# Mutating a minibinder against a YbaK domain protein

The target was the YbaK/aminoacyl-tRNA synthetase-associated domain-containing protein of Sorangium cellulosum.

Target sequence: MGAAMADELVSHHVRGFARERPCDFESSDPGAVAGWLEGKLGYAVTVPAVSGARLLGARLCQIGETRTAALMYESGDKPLTVFVPPPGSDAATAARALAGRGVGCTRGPLGNAICARSVEQPVLAVAEVDVAALAPALGRP

Starting binder sequence: NLLEESFKNPEFKELFKKATENQQKLLDVIIKEIEKERETDPRSVEEIVKEIIEILKAIKKIS

All structures and binding outcomes described here were computed, and none has been measured.

## Trial 1: N22Y

Binder N22, in helix 3, only grazed target P109 and L110. With N22Y, the binder was predicted to hold the target far less firmly than the starting design, which remained the reference. Y22 lay against both residues and hydrogen-bonded to target D7, but binder E33 lost its hydrogen bond to target S11, and binder I34 its packing on target R15. The bulky ring may have unsettled the rest of the helix.

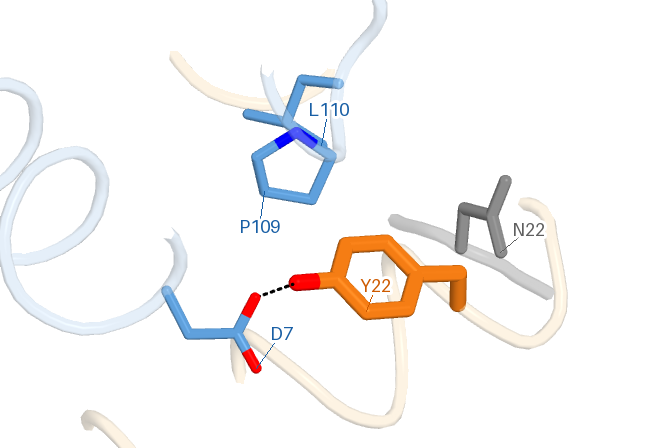
N22Y beside target D7, P109 and L110, with the old side chain gray, the new one orange and target residues blue. Here and below, any dashes link polar atoms that lie close in one sampled model; the text counts only contacts that most of the models share.

## Trial 2: I30R/I59F/S63Y

Binder I30 rested on target S11 and R15, while I59, in helix 4, met target V14 and L110, and S63 skimmed L110. When all three were replaced, predicted binding was far worse. No reliable binding arrangement emerged. Crowding, or repulsion between R30 and target R15, could have contributed, but no mutation could be singled out.

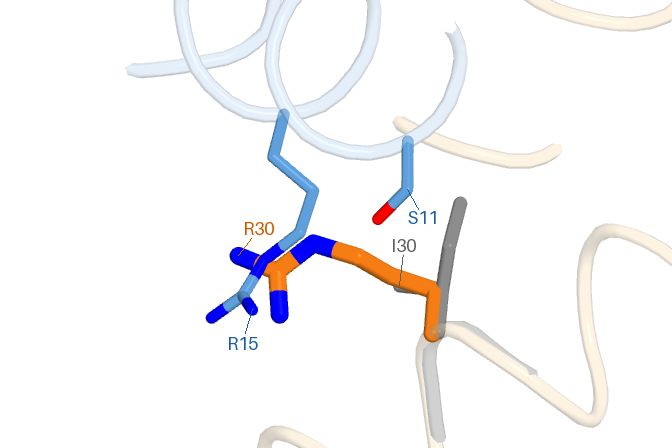
I30R near target S11 and R15, with the variant laid onto the earlier design's pose.

## Trial 3: I34V

Binder I34 lay against target R15. The I34V variant's affinity was estimated to be close to that of the reference, which was kept. The shorter valine hardly reached R15, suggesting that this contact contributed little.

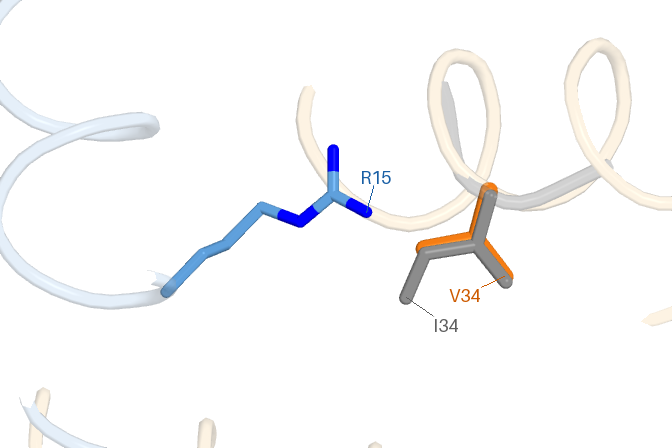
I34V beside target R15.

## Trial 4: I30E

Binder I30 offered a nonpolar surface to target S11 and R15. The predicted effect of I30E was a large decrease in binding. The variant could not be placed on the target with confidence. Although glutamate can pair with arginine, this site probably needed nonpolar packing, and shielding a charge from water is costly.

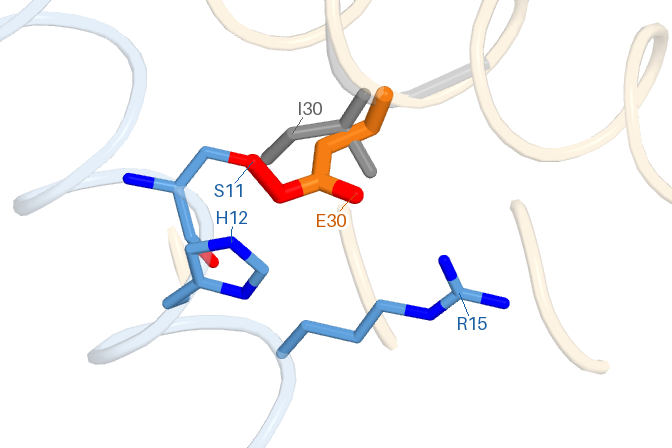
I30E near target S11, H12 and R15.

## Trial 5: L26S/I30Y/I34D

Binder L26 contacted target D7 and L110, I30 contacted S11 and R15, and I34 also met R15. With L26S/I30Y/I34D in place, binding was expected to fall far below the reference. Again, no dependable pose was found. Replacing these aliphatic residues together probably spoiled the nonpolar face of helix 3.

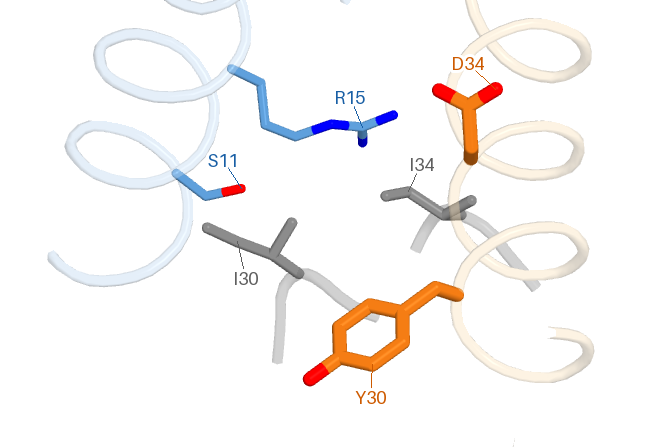
I30Y and I34D near target S11 and R15, with the variant laid onto the earlier design's pose.

## Trial 6: E37R

Binder E37 formed a salt bridge with target R15. With E37R, the modelled binder held the target less firmly. R37 instead touched and hydrogen-bonded to target Q62, and binder I34 lost its packing on R15. The new bond apparently did not repay the loss of a complementary charge.

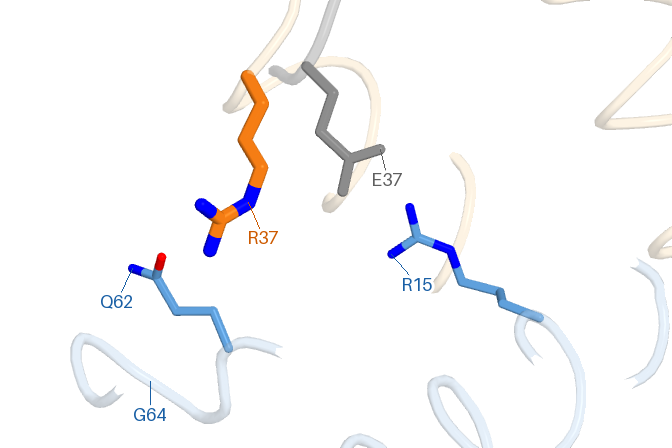
E37R with target R15, Q62 and G64.

## Trial 7: I30V

Binder I30 sat against target S11 and R15. When it became valine, the binder was predicted to bind better, and I30V was carried forward in the new reference. V30 kept the same partners, while binder I34 drew back from R15. The contacts did not explain the gain, though a smaller nonpolar side chain may have fitted this spot more comfortably.

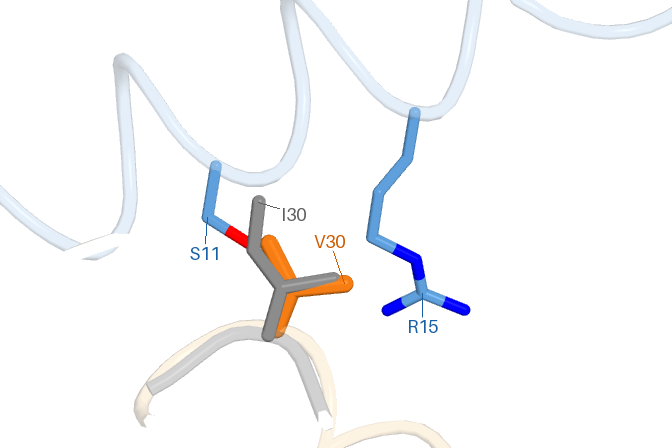
I30V beside target S11 and R15.

## Trial 8: E33D/E51L/S63R

Binder E33 hydrogen-bonded to target S11, leaned on H12 and formed a salt bridge with R15, despite the nearby negative charge of target E8. Binder E51 and S63 brushed target R19 and L110, respectively. The triple variant's estimated affinity was far lower than that of the reference.

D33 scarcely reached S11 and R15, and binder V29 lost contact with target D7. L51 only grazed target A18, as R63 did target L110, G111 and N112. Aspartate was probably too short to keep the polar bonds, though its effect was not isolated.

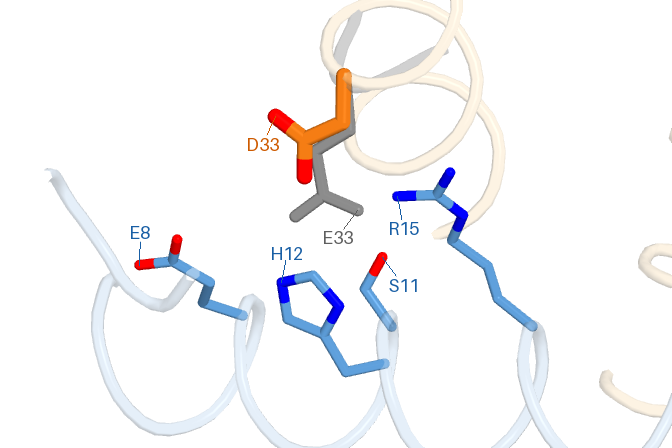
E33D with target E8, S11, H12 and R15.

## Trial 9: D28L

Binder D28, in helix 3, had no consistent contact with the target. D28L produced essentially no change in predicted binding and was not retained. L28 also stayed clear of the target, which probably explained the tolerance, although binder I62 lost contact with target N112.

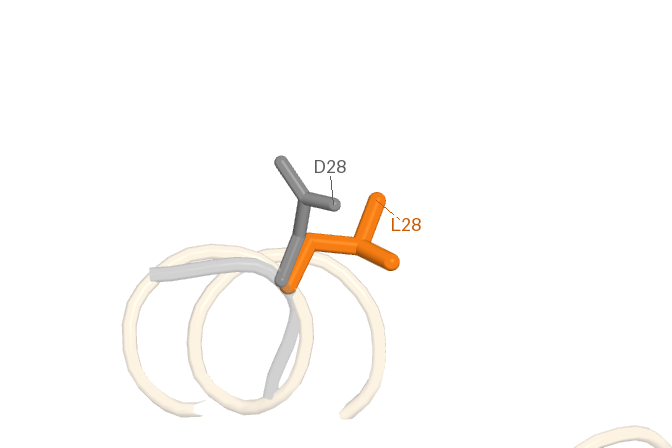
D28L, with no target residue close enough to be drawn.

## Trial 10: L26M

In the reference, binder L26 nestled against target D7, V10, S11 and L110. After L26M, binding was expected to stay level, and the reference stood. M26 kept those partners and added target P109, while binder I55 gained contact with target A18. Flexible, nonpolar methionine seemed an adequate substitute, but the extra contacts brought no clear benefit.

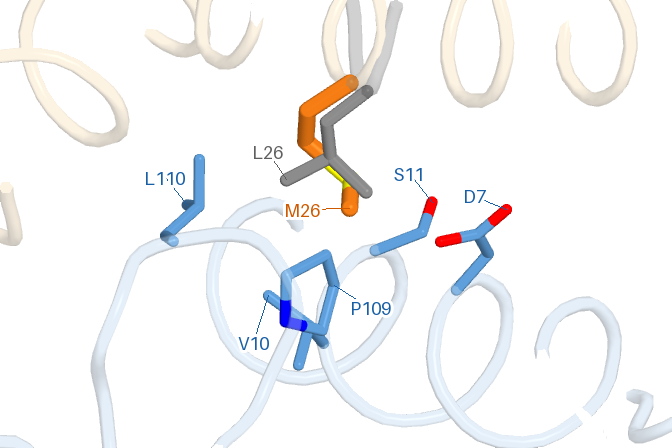
L26M among target D7, V10, S11, P109 and L110.

## Trial 11: L26A/E33S/A58G

Binder L26 covered target D7, V10, S11 and L110, E33 engaged S11, H12 and R15, and A58, in helix 4, lightly touched V14. With all three shortened, the binder was predicted to hold the target far less firmly.

The pose shifted. S33 kept a hydrogen bond to target S11 but no salt bridge, A26 only skimmed target V14 and L110, and G58 brushed target A18. Binder V29 moved from D7 to S11, P109 and L110, while binder V30 and I55 lost their packing on S11 and R15, respectively. Together, the mutations probably removed too much of what held the helices in position.

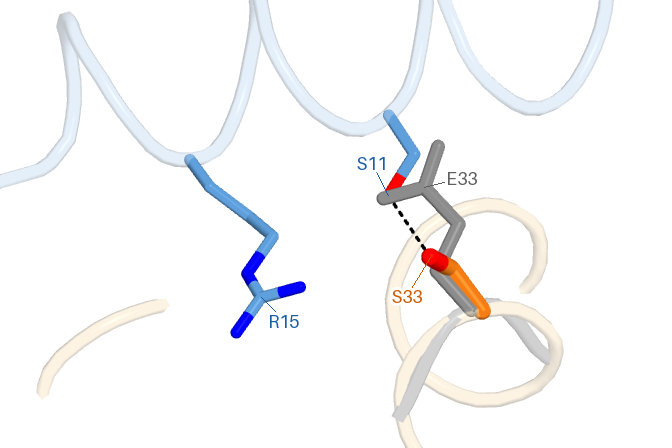
E33S near target S11 and R15, with the old binder laid onto the new pose.

## Trial 12: N22P

Binder N22 made only glancing contact with target P109 and L110. With proline there, the binder was predicted to bind about equally well, and the reference was unchanged. P22 touched the same residues just as lightly. Proline often disrupts helices, but this site apparently accepted its compact ring more readily than tyrosine's.

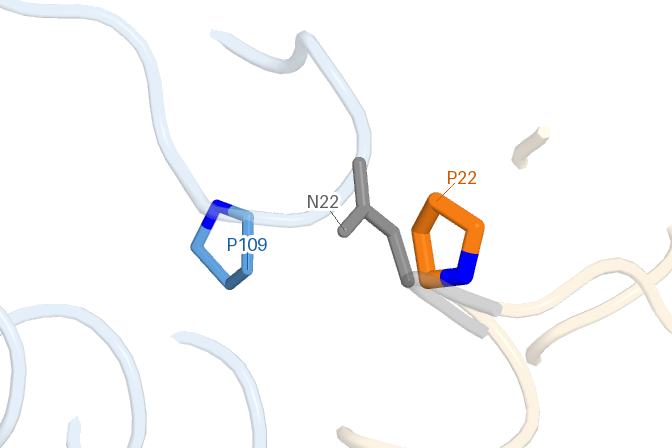
N22P beside target P109.

## Trial 13: E37Q/E51W/A58Y

Binder E37 paired with target R15, while E51 and A58 only just reached target R19 and V14, respectively. The affinity of E37Q/E51W/A58Y was estimated to be far below that of the reference.

Q37 made a hydrogen bond to R15 in place of the salt bridge, and W51 pressed against R15 and R19. Y58 contacted target V14, F17 and E128, hydrogen-bonding to the last, while binder I62 lost target N112. The missing charge, crowding by tryptophan or a poorly suited hydroxyl could each have outweighed the added contacts.

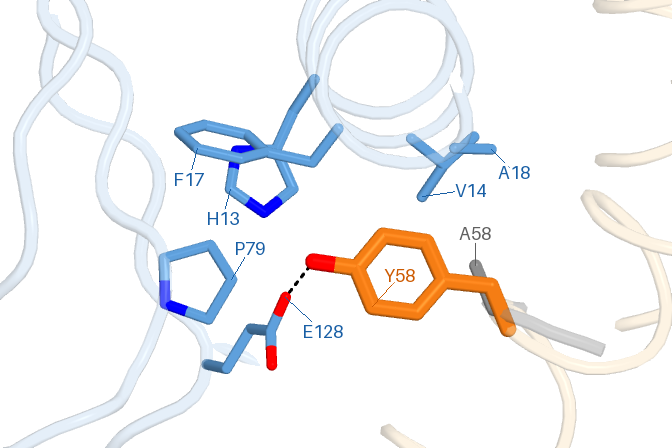
A58Y among target H13, V14, F17, A18, P79 and E128.

## Trial 14: L26E

The partners of binder L26 included nonpolar V10 and L110 and acidic D7 on the target. For L26E, the computed change in binding was a large decrease. E26 still touched V10 and L110 and hydrogen-bonded to the backbone of target S11, but its charge sat close to D7. Repulsion and partial burial of the carboxylate were the likely costs.

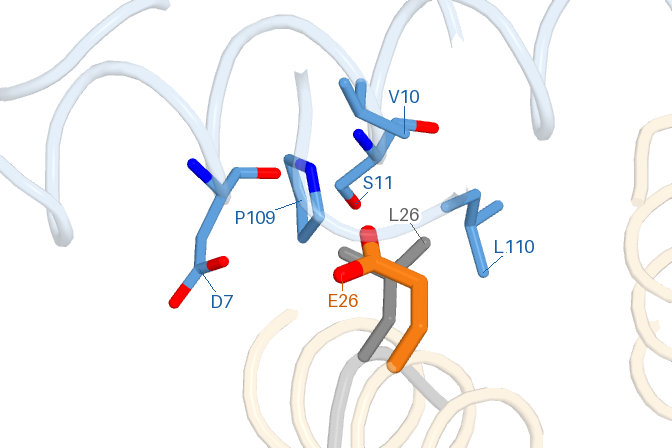
L26E among target D7, V10, S11, P109 and L110.

## Trial 15: L26M/V45A/A58F

Binder L26 lay on target D7, V10, S11 and L110. In helix 4, V45 had no lasting target contact and A58 grazed target V14. With L26M/V45A/A58F, binding was expected to increase, and this variant became the reference.

F58 settled against target V14, F17, A18 and P79, M26 added P109, and A45 remained off the interface. Binder I55 and S63 gained packing on A18 and L110, respectively, while binder I62 lost L110 and N112. Since L26M alone had made little difference, F58 covering a nonpolar patch was the likeliest explanation, although it was never tested alone.

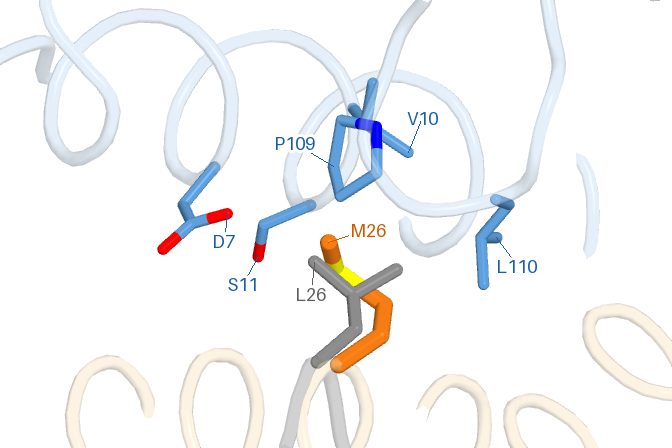
L26M among target D7, V10, S11, P109 and L110.

## Trial 16: I34Y

In the reference, binder I34 hardly touched target R15. With I34Y, the modelled binder held the target about as firmly, and the mutation was not kept. Y34 restored packing against R15. As with I34V, the extent of this contact seemed to matter little.

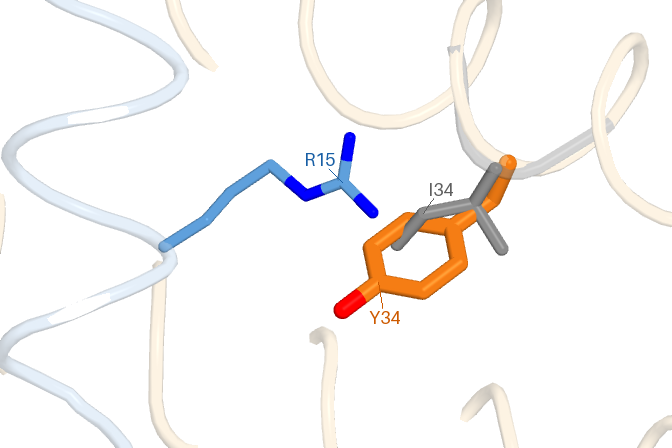
I34Y beside target R15.

## The final design and the target's preferences

The best design came from trial 15 and carried L26M/I30V/V45A/A58F. It had a confidently modelled interface and was predicted to bind far better than the starting design.

Final binder sequence: NLLEESFKNPEFKELFKKATENQQKMLDVVIKEIEKERETDPRSAEEIVKEIIEILKFIKKIS

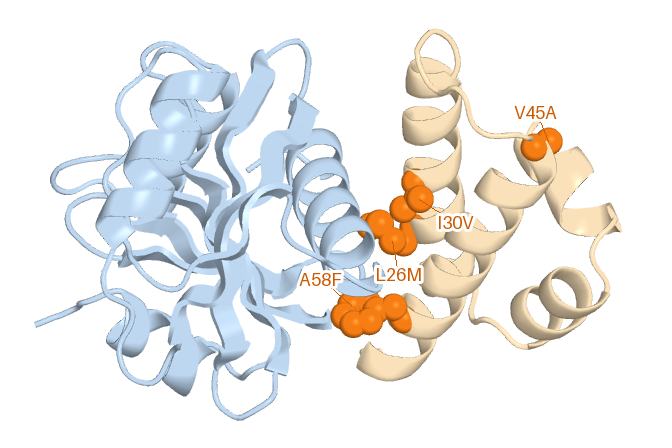
The final complex, with the target pale blue, the binder pale orange and side chains that differ from the start as orange spheres.

The predictions favored nonpolar packing along the target helix spanning D7 to A18 and against the loop bearing P109 and L110. Binder position 26 suited leucine or methionine, and position 30 did best with compact valine. The best design placed phenylalanine at 58, against target V14, F17, A18 and P79, flanked by binder I55 on R15 and A18 and binder I59 on V14 and L110.

Around target R15, the predictions favored glutamates at binder positions 33 and 37, both forming salt bridges, with E33 also bonding to target S11. They disfavored glutamate at binder positions 26 and 30, arginine at 37 and tyrosine at 22, as well as the combinations that shortened residue 33. Binder positions 28 and 34 tolerated the single mutations tried, and extra contacts alone did not ensure better predicted binding.